# Editing a minibinder against a Rhodobacterales polyketide cyclase

The target was a polyketide cyclase / dehydrase and lipid transport protein from Rhodobacterales, possibly a single domain of it.

Target sequence: MKFSTREDIAAPVAEVFAAVSDFESFERAALRRGAEVSRTDRLGAPGPGMAWDCAFTFRGKGRRLSAELQQYDAPESMIVLWSSSGLVGTLALDLVQLSPRQTRMMLQLELKPRTIPARLFVQSLRLAKASLTKRFKRGVRRFARDLDGRLSDARHRV

Starting binder: QRHYNPWRPVFATISYYEEALYRMAEIGREAKRKGKSAEELQREFEEFIREFAKLIDEDDEEEEEEEEEEEEEEQ

Folding the sequences together gives this model.
Amino acid sequence: MKFSTREDIAAPVAEVFAAVSDFESFERAALRRGAEVSRTDRLGAPGPGMAWDCAFTFRGKGRRLSAELQQYDAPESMIVLWSSSGLVGTLALDLVQLSPRQTRMMLQLELKPRTIPARLFVQSLRLAKASLTKRFKRGVRRFARDLDGRLSDARHRV
Amino acid sequence: QRHYNPWRPVFATISYYEEALYRMAEIGREAKRKGKSAEELQREFEEFIREFAKLIDEDDEEEEEEEEEEEEEEQ
Repeated sequence: MKFSTREDIAAPVAEVFAAVSDFESFERAALRRGAEVSRTDRLGAPGPGMAWDCAFTFRGKGRRLSAELQQYDAPESMIVLWSSSGLVGTLALDLVQLSPRQTRMMLQLELKPRTIPARLFVQSLRLAKASLTKRFKRGVRRFARDLDGRLSDARHRV
Repeated sequence: QRHYNPWRPVFATISYYEEALYRMAEIGREAKRKGKSAEELQREFEEFIREFAKLIDEDDEEEEEEEEEEEEEEQ
């Protein structure tokens, strides 16, 4: 199952990429929400092979997720491989410079079950795709709007 | 400062999908144990998924409110 979205941000591509690749900030935010996040690599800088193990609570149940940076082409793109106990997948982020002060951010999330579910199982899951898509797009849009405001304010003061 | 994480909607999407898979697998095992018909199982899957979709929409609204509260506290 695939989810994709697109958001335009009024900022240079390098600034947008720096914000979406601020992994240390994301680790701290997860810790504040009660998750455990640890690095599983020894890299001194972001790049392919950078990796995380996450443990968190979702709807009263413990979940685990692992992620590894497969591609890191600053300031235009990155690809993350991720896995959980029931799923594997990818997250692709691509930035396109529309103008010196405007960037298009594109996200694609792909999920694959580790086992092949029955046909009826798959058909039933499609009924939930609209709600999952709506949630995914709204979450990314909120991030994009917040980033747009933050980068606009900083640029005005400089 | 706002430090929103673009990966949060990714984690949520993965987590909901995985929960749906586990819950439907449980429904299927229960149906087999009780000798339910294929038509009865199909109805149970569709009923579960409709309620689960509503849950996703309700959680989306609740999570949005929590994030707004955190932003206000940080300001």

All structures and binding effects described here were computed, not measured.

## Step 1: F45L/L55E

Both swaps fell in the binder's second helix, where F45 rested against target L120 and F121, and L55 against target R59. The pair scored above the starting binder and became the working design. L45 kept the same hydrophobic partners, while E55 formed a salt bridge with R59. A carboxylate plausibly suits that arginine better than leucine does, though either swap could have supplied the gain.

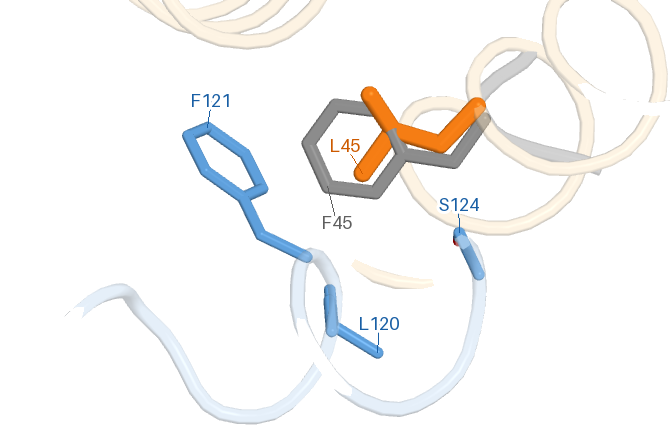
F45L beside target L120, F121 and S124, with the old side chain gray, the new one orange and target residues blue. Throughout, dashed lines are the polar contacts of just the one model drawn; only those that persist from model to model count as bonds in the text.

## Step 2: S15F/I49V

S15, in the binder's first helix, touched target F58; I49, in the second, lay along target S124, L127 and A128. This variant scored level with the working design and was set aside. F15 spread across target F56, F58, R63 and L65, and V49 retained isoleucine's partners. The added aromatic contact brought no net benefit, at least alongside the smaller valine.

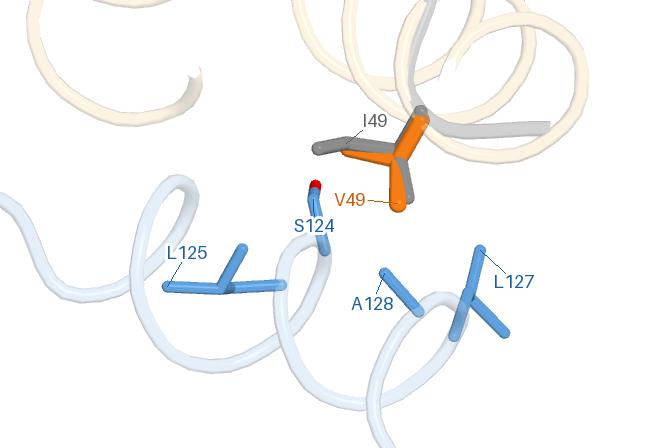
I49V with target S124, L125, L127 and A128.

## Step 3: L45Q/F52D

In the second helix, L45 covered target L120 and F121, whereas F52 only grazed target R59. The result scored far below the working design and was dropped. Q45 lost L120 and merely brushed F121 and S124, while D52 gained a salt bridge to R59. Uncovering a hydrophobic patch was a likely cost, but losing phenylalanine may also have disturbed the binder's own packing.

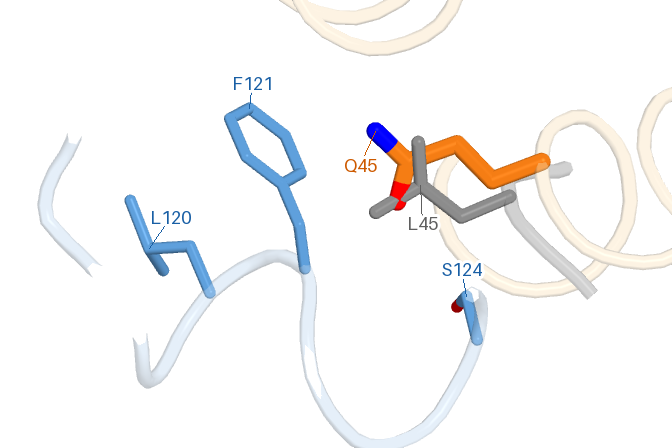
L45Q near target L120, F121 and S124.

## Step 4: P6L

P6, in the loop before the first helix, sat against target V20, F26 and F143. Leucine scored above the working design and was carried forward. It kept both phenylalanines and touched target V140 in place of V20. The longer, more flexible side chain probably fitted this hydrophobic recess better, and removing proline may have let the loop settle differently.

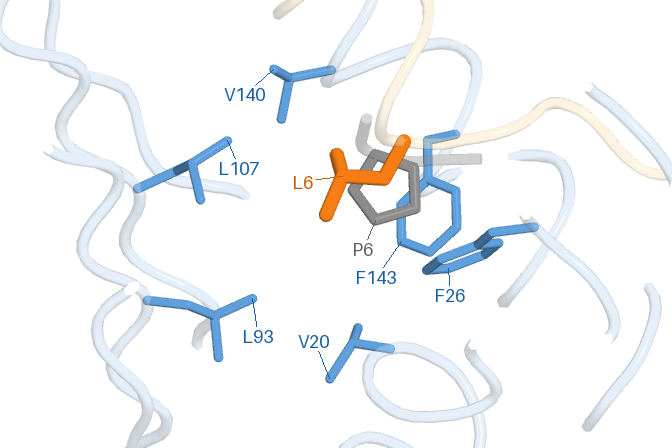
P6L among target V20, F26, L93, L107, V140 and F143.

## Step 5: N5S

Next door in the loop, N5 hydrogen-bonded to the backbone of target F26 and touched F26 and A29. Serine scored about the same as the working design, so asparagine stayed. S5 lost the hydrogen bond and made only glancing contact with target F26 and F143, suggesting that the bond contributed little.

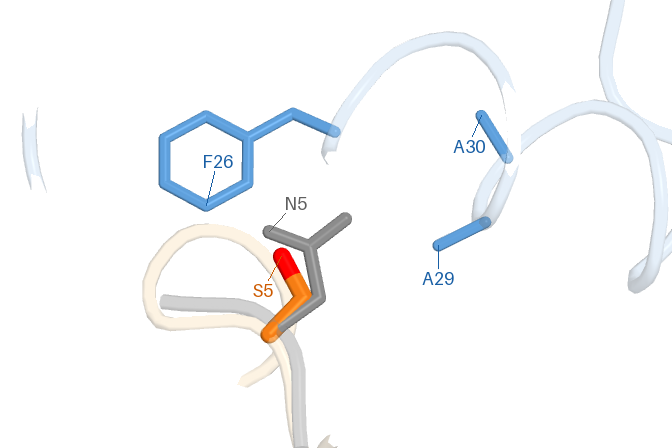
N5S beside target F26, A29 and A30.

## Step 6: E46D

E46 leaned from the second helix onto target L127. Shortening it to aspartate left the design roughly tied with the working one, and the swap was not kept. D46 still reached L127 and added a hydrogen bond to target S124, which perhaps did little more than replace a bond to water.

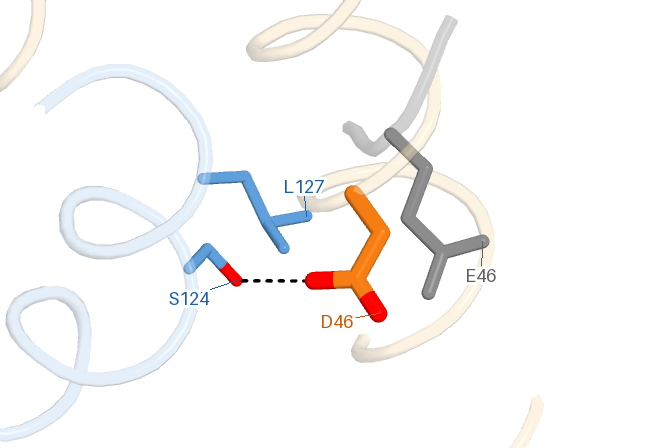
E46D with target S124 and L127.

## Step 7: Y16Q/E66A

Y16, in the first helix, lay among target F58, R59, L132 and R135; E66, in the second, had no lasting target contact. Together the swaps scored below the working design and were discarded. Q16 kept those partners except R59, and A66 remained unengaged. The lost ring, well suited to hydrophobic and arginine side chains alike, was the likelier cause, although the swaps were not separated.

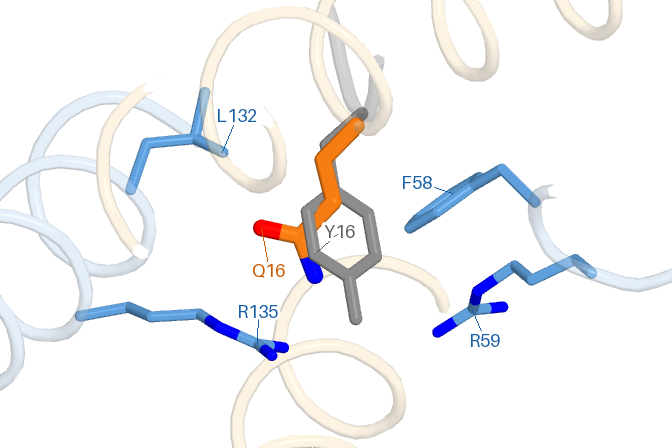
Y16Q among target F58, R59, L132 and R135.

## Step 8: Q42Y/E67F

Along the second helix, Q42 touched target L120, and E67 formed salt bridges with target R138 and R142. The variant scored on a par with the working design and was not adopted. Y42 stayed on L120, while F67 lay against target R142, R145 and D146. Binder D60 and E61 picked up salt bridges to R142 and R138, respectively, possibly compensating for the missing glutamate.

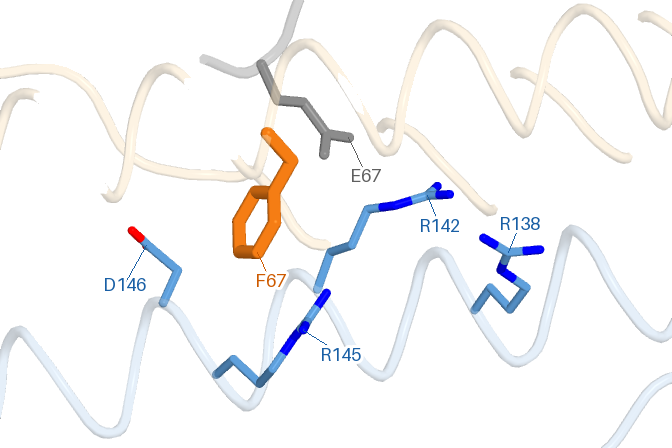
E67F near target R138, R142, R145 and D146.

## Step 9: E70V

E70, near the end of the second helix, had no persistent partner on the target. Valine scored much like the working design, which stood unchanged. V70 found no partner either. Binder E63 and E67 lost their salt bridges to target R138 without evident cost, hinting that these pairings were individually dispensable.

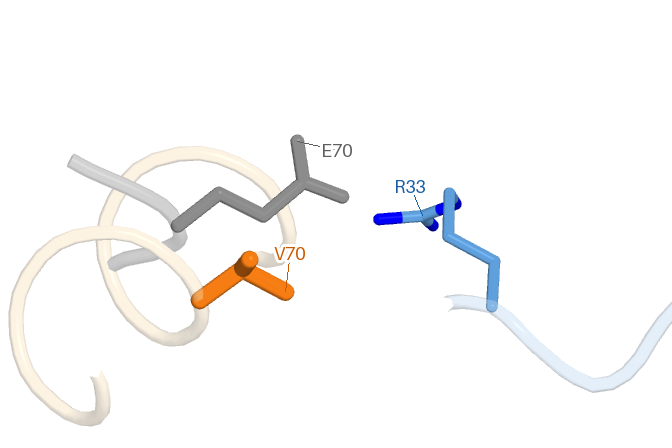
E70V with target R33.

## Step 10: R8F

R8, early in the first helix, lay against target R33, putting positive charges close together. Phenylalanine scored even with the working design and was left out. F8 removed the like-charge pairing and contacted target A29 and R33. Any repulsion had presumably been mild, perhaps screened by solvent.

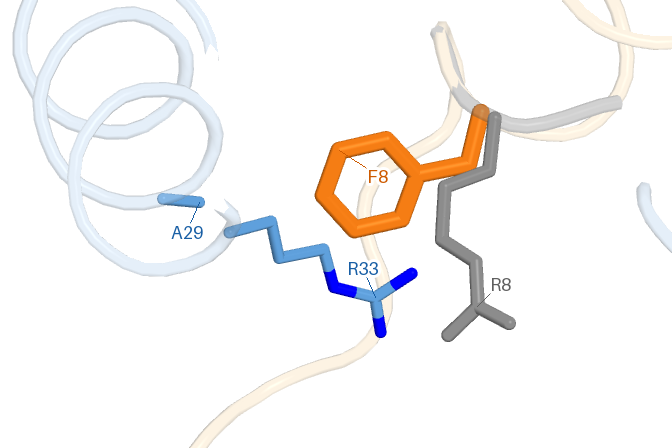
R8F beside target A29 and R33.

## Step 11: L21Y

Further along that helix, L21 contacted target P113 and L125. With tyrosine the design scored neither above nor below the working one, and leucine remained. Y21 kept P113 but exchanged L125 for target P117 and F121, apparently trading one hydrophobic fit for a comparable one.

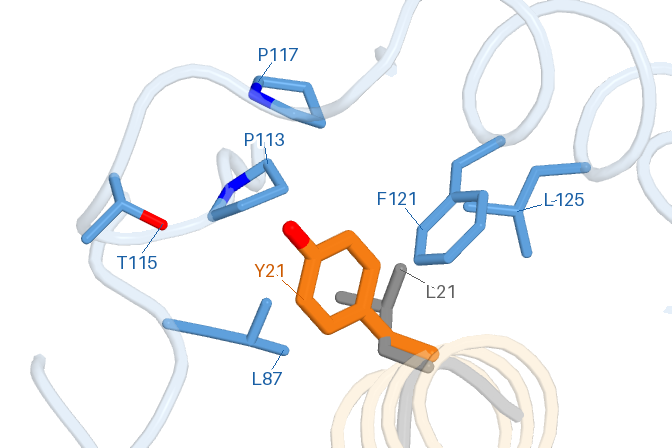
L21Y among target L87, P113, T115, P117, F121 and L125.

## Step 12: R2H/A12E

R2, in the opening loop, made fleeting contact with target D146, as A12, in the first helix, did with target F58 and R135. The pair scored level with the working design and went no further. H2 had no stable contact; E12 rested on F58 and formed a salt bridge with R135. Binder acids already served that arginine, so another may have added little.

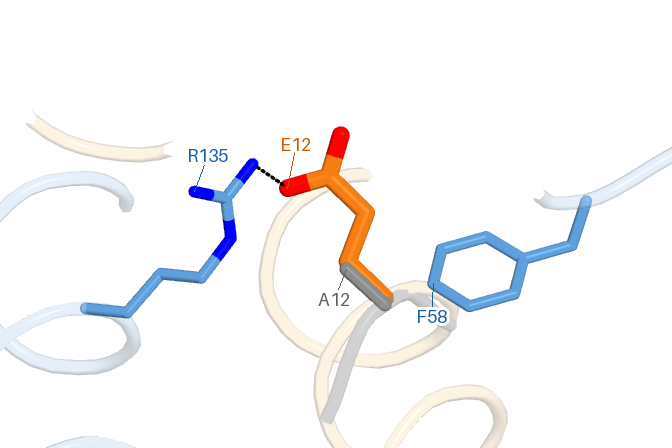
A12E with target F58 and R135.

## Step 13: N5F/I14M

Loop residue N5 still touched target F26 and A29 and bonded to the F26 backbone. I14 pointed from the first helix at L65, W82 and L109 in the target's sheet. This combination scored above the working design and replaced it. F5 gave up the hydrogen bond and covered target F26, A29 and A30. M14 kept L65 and W82, left L109, and reached S83, L87 and L111. Both plausibly improved hydrophobic packing, but this step alone could not divide the credit.

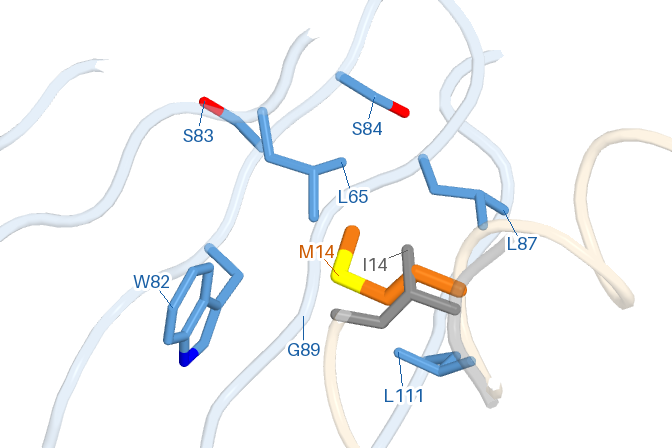
I14M among target L65, W82, S83, S84, L87, G89 and L111.

## Step 14: M14I

With F5 retained, M14 was returned to isoleucine at its site against target L65, W82, S83, L87 and L111. The reversion scored below the working design, so methionine stayed. I14 regained L109 but lost S83 and L87. This isolated a benefit from methionine, whose unbranched chain probably followed the pocket better. The separate contribution of F5 remained unsettled.

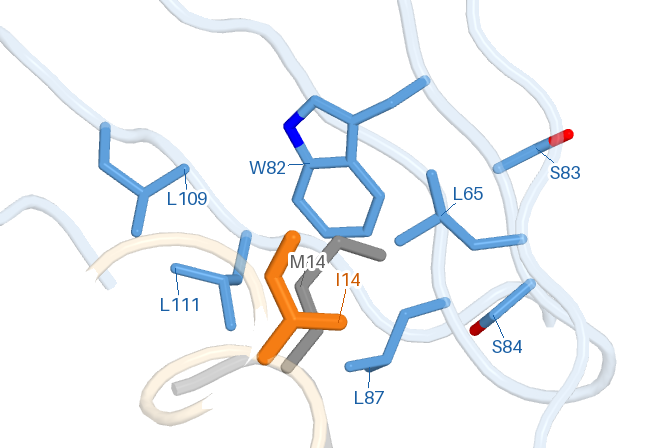
M14I among target L65, W82, S83, S84, L87, L109 and L111.

## Step 15: M24Q

M24, late in the first helix, lay against target F121 and L125. Glutamine scored about even with the working design and was not retained. Q24 lost L125 but still touched F121, adding hydrogen bonds to its backbone and to target S124. These may have offset the lost hydrophobic contact.

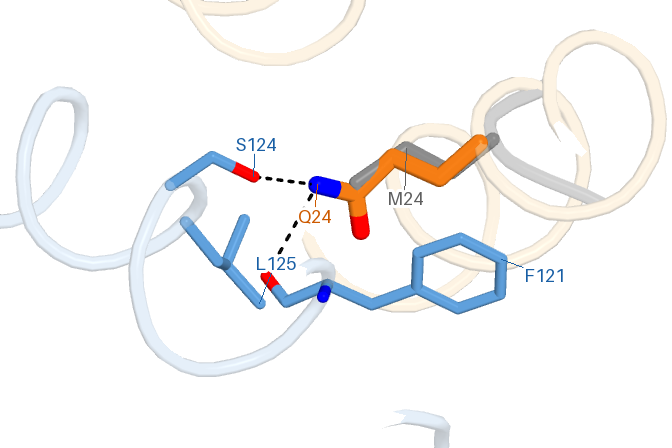
M24Q beside target F121, S124 and L125.

## Step 16: P9A/I49V

P9, in the first helix, met target F136, G139 and V140, while I49, in the second, met target S124, L125, L127 and A128. Trimming both gave a design that scored alongside the working one without displacing it. A9 retained only G139, and V49 kept all of isoleucine's partners. The contacts did not explain why the loss at position 9 was tolerated.

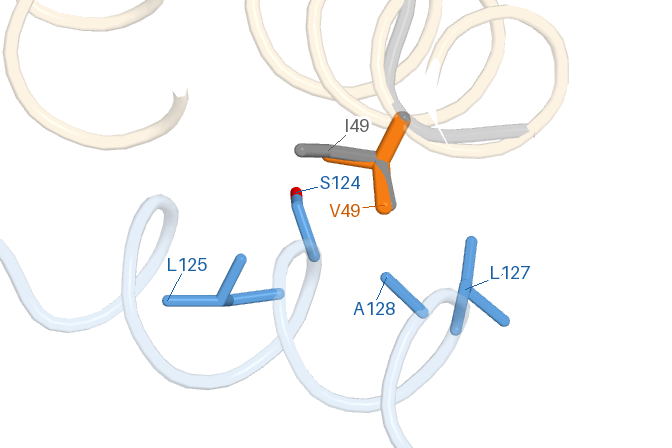
I49V against target S124, L125, L127 and A128.

## The resulting design

The best design came from step 13 and carried N5F/P6L/I14M/F45L/L55E. It scored far above the starting binder, with a confidently predicted interface.

Final binder: QRHYFLWRPVFATMSYYEEALYRMAEIGREAKRKGKSAEELQRELEEFIREFAKEIDEDDEEEEEEEEEEEEEEQ

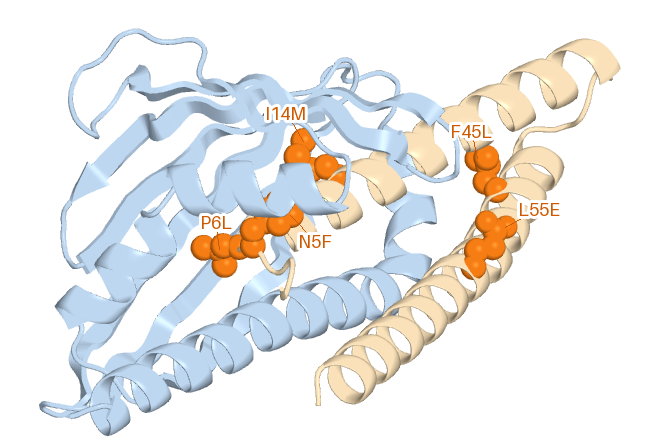
The whole final complex, with the target pale blue, the binder pale orange and side chains that differ from the start as orange spheres.

## What this target wants from a binder

The predictions favored well-fitted hydrophobic side chains, most clearly leucine at binder position 6, against target F26 and F143, and methionine at 14, against target L65, W82 and L87. Less certainly, because they changed in pairs, they favored a hydrophobic residue at 45 over target L120 and F121, an aromatic at 16 by target F58, and an acid at 55 beside target R59. Phenylalanine at 5 was compatible with the best result.

Binder W7, V10, F11, T13 and Y17 supplied further modelled packing, and E18 anchored polar contacts with target R63, S84 and S85, though none was varied. Acids on the second helix complemented target R135, R138 and R142, without E67 appearing essential.

The predictions argued against proline at 6, isoleucine at 14, Y16Q/E66A and especially L45Q/F52D. Extra hydrogen bonds, salt bridges or aromatic bulk did not reliably improve predicted binding; the best-supported gains came from reshaping side chains already seated in hydrophobic pockets.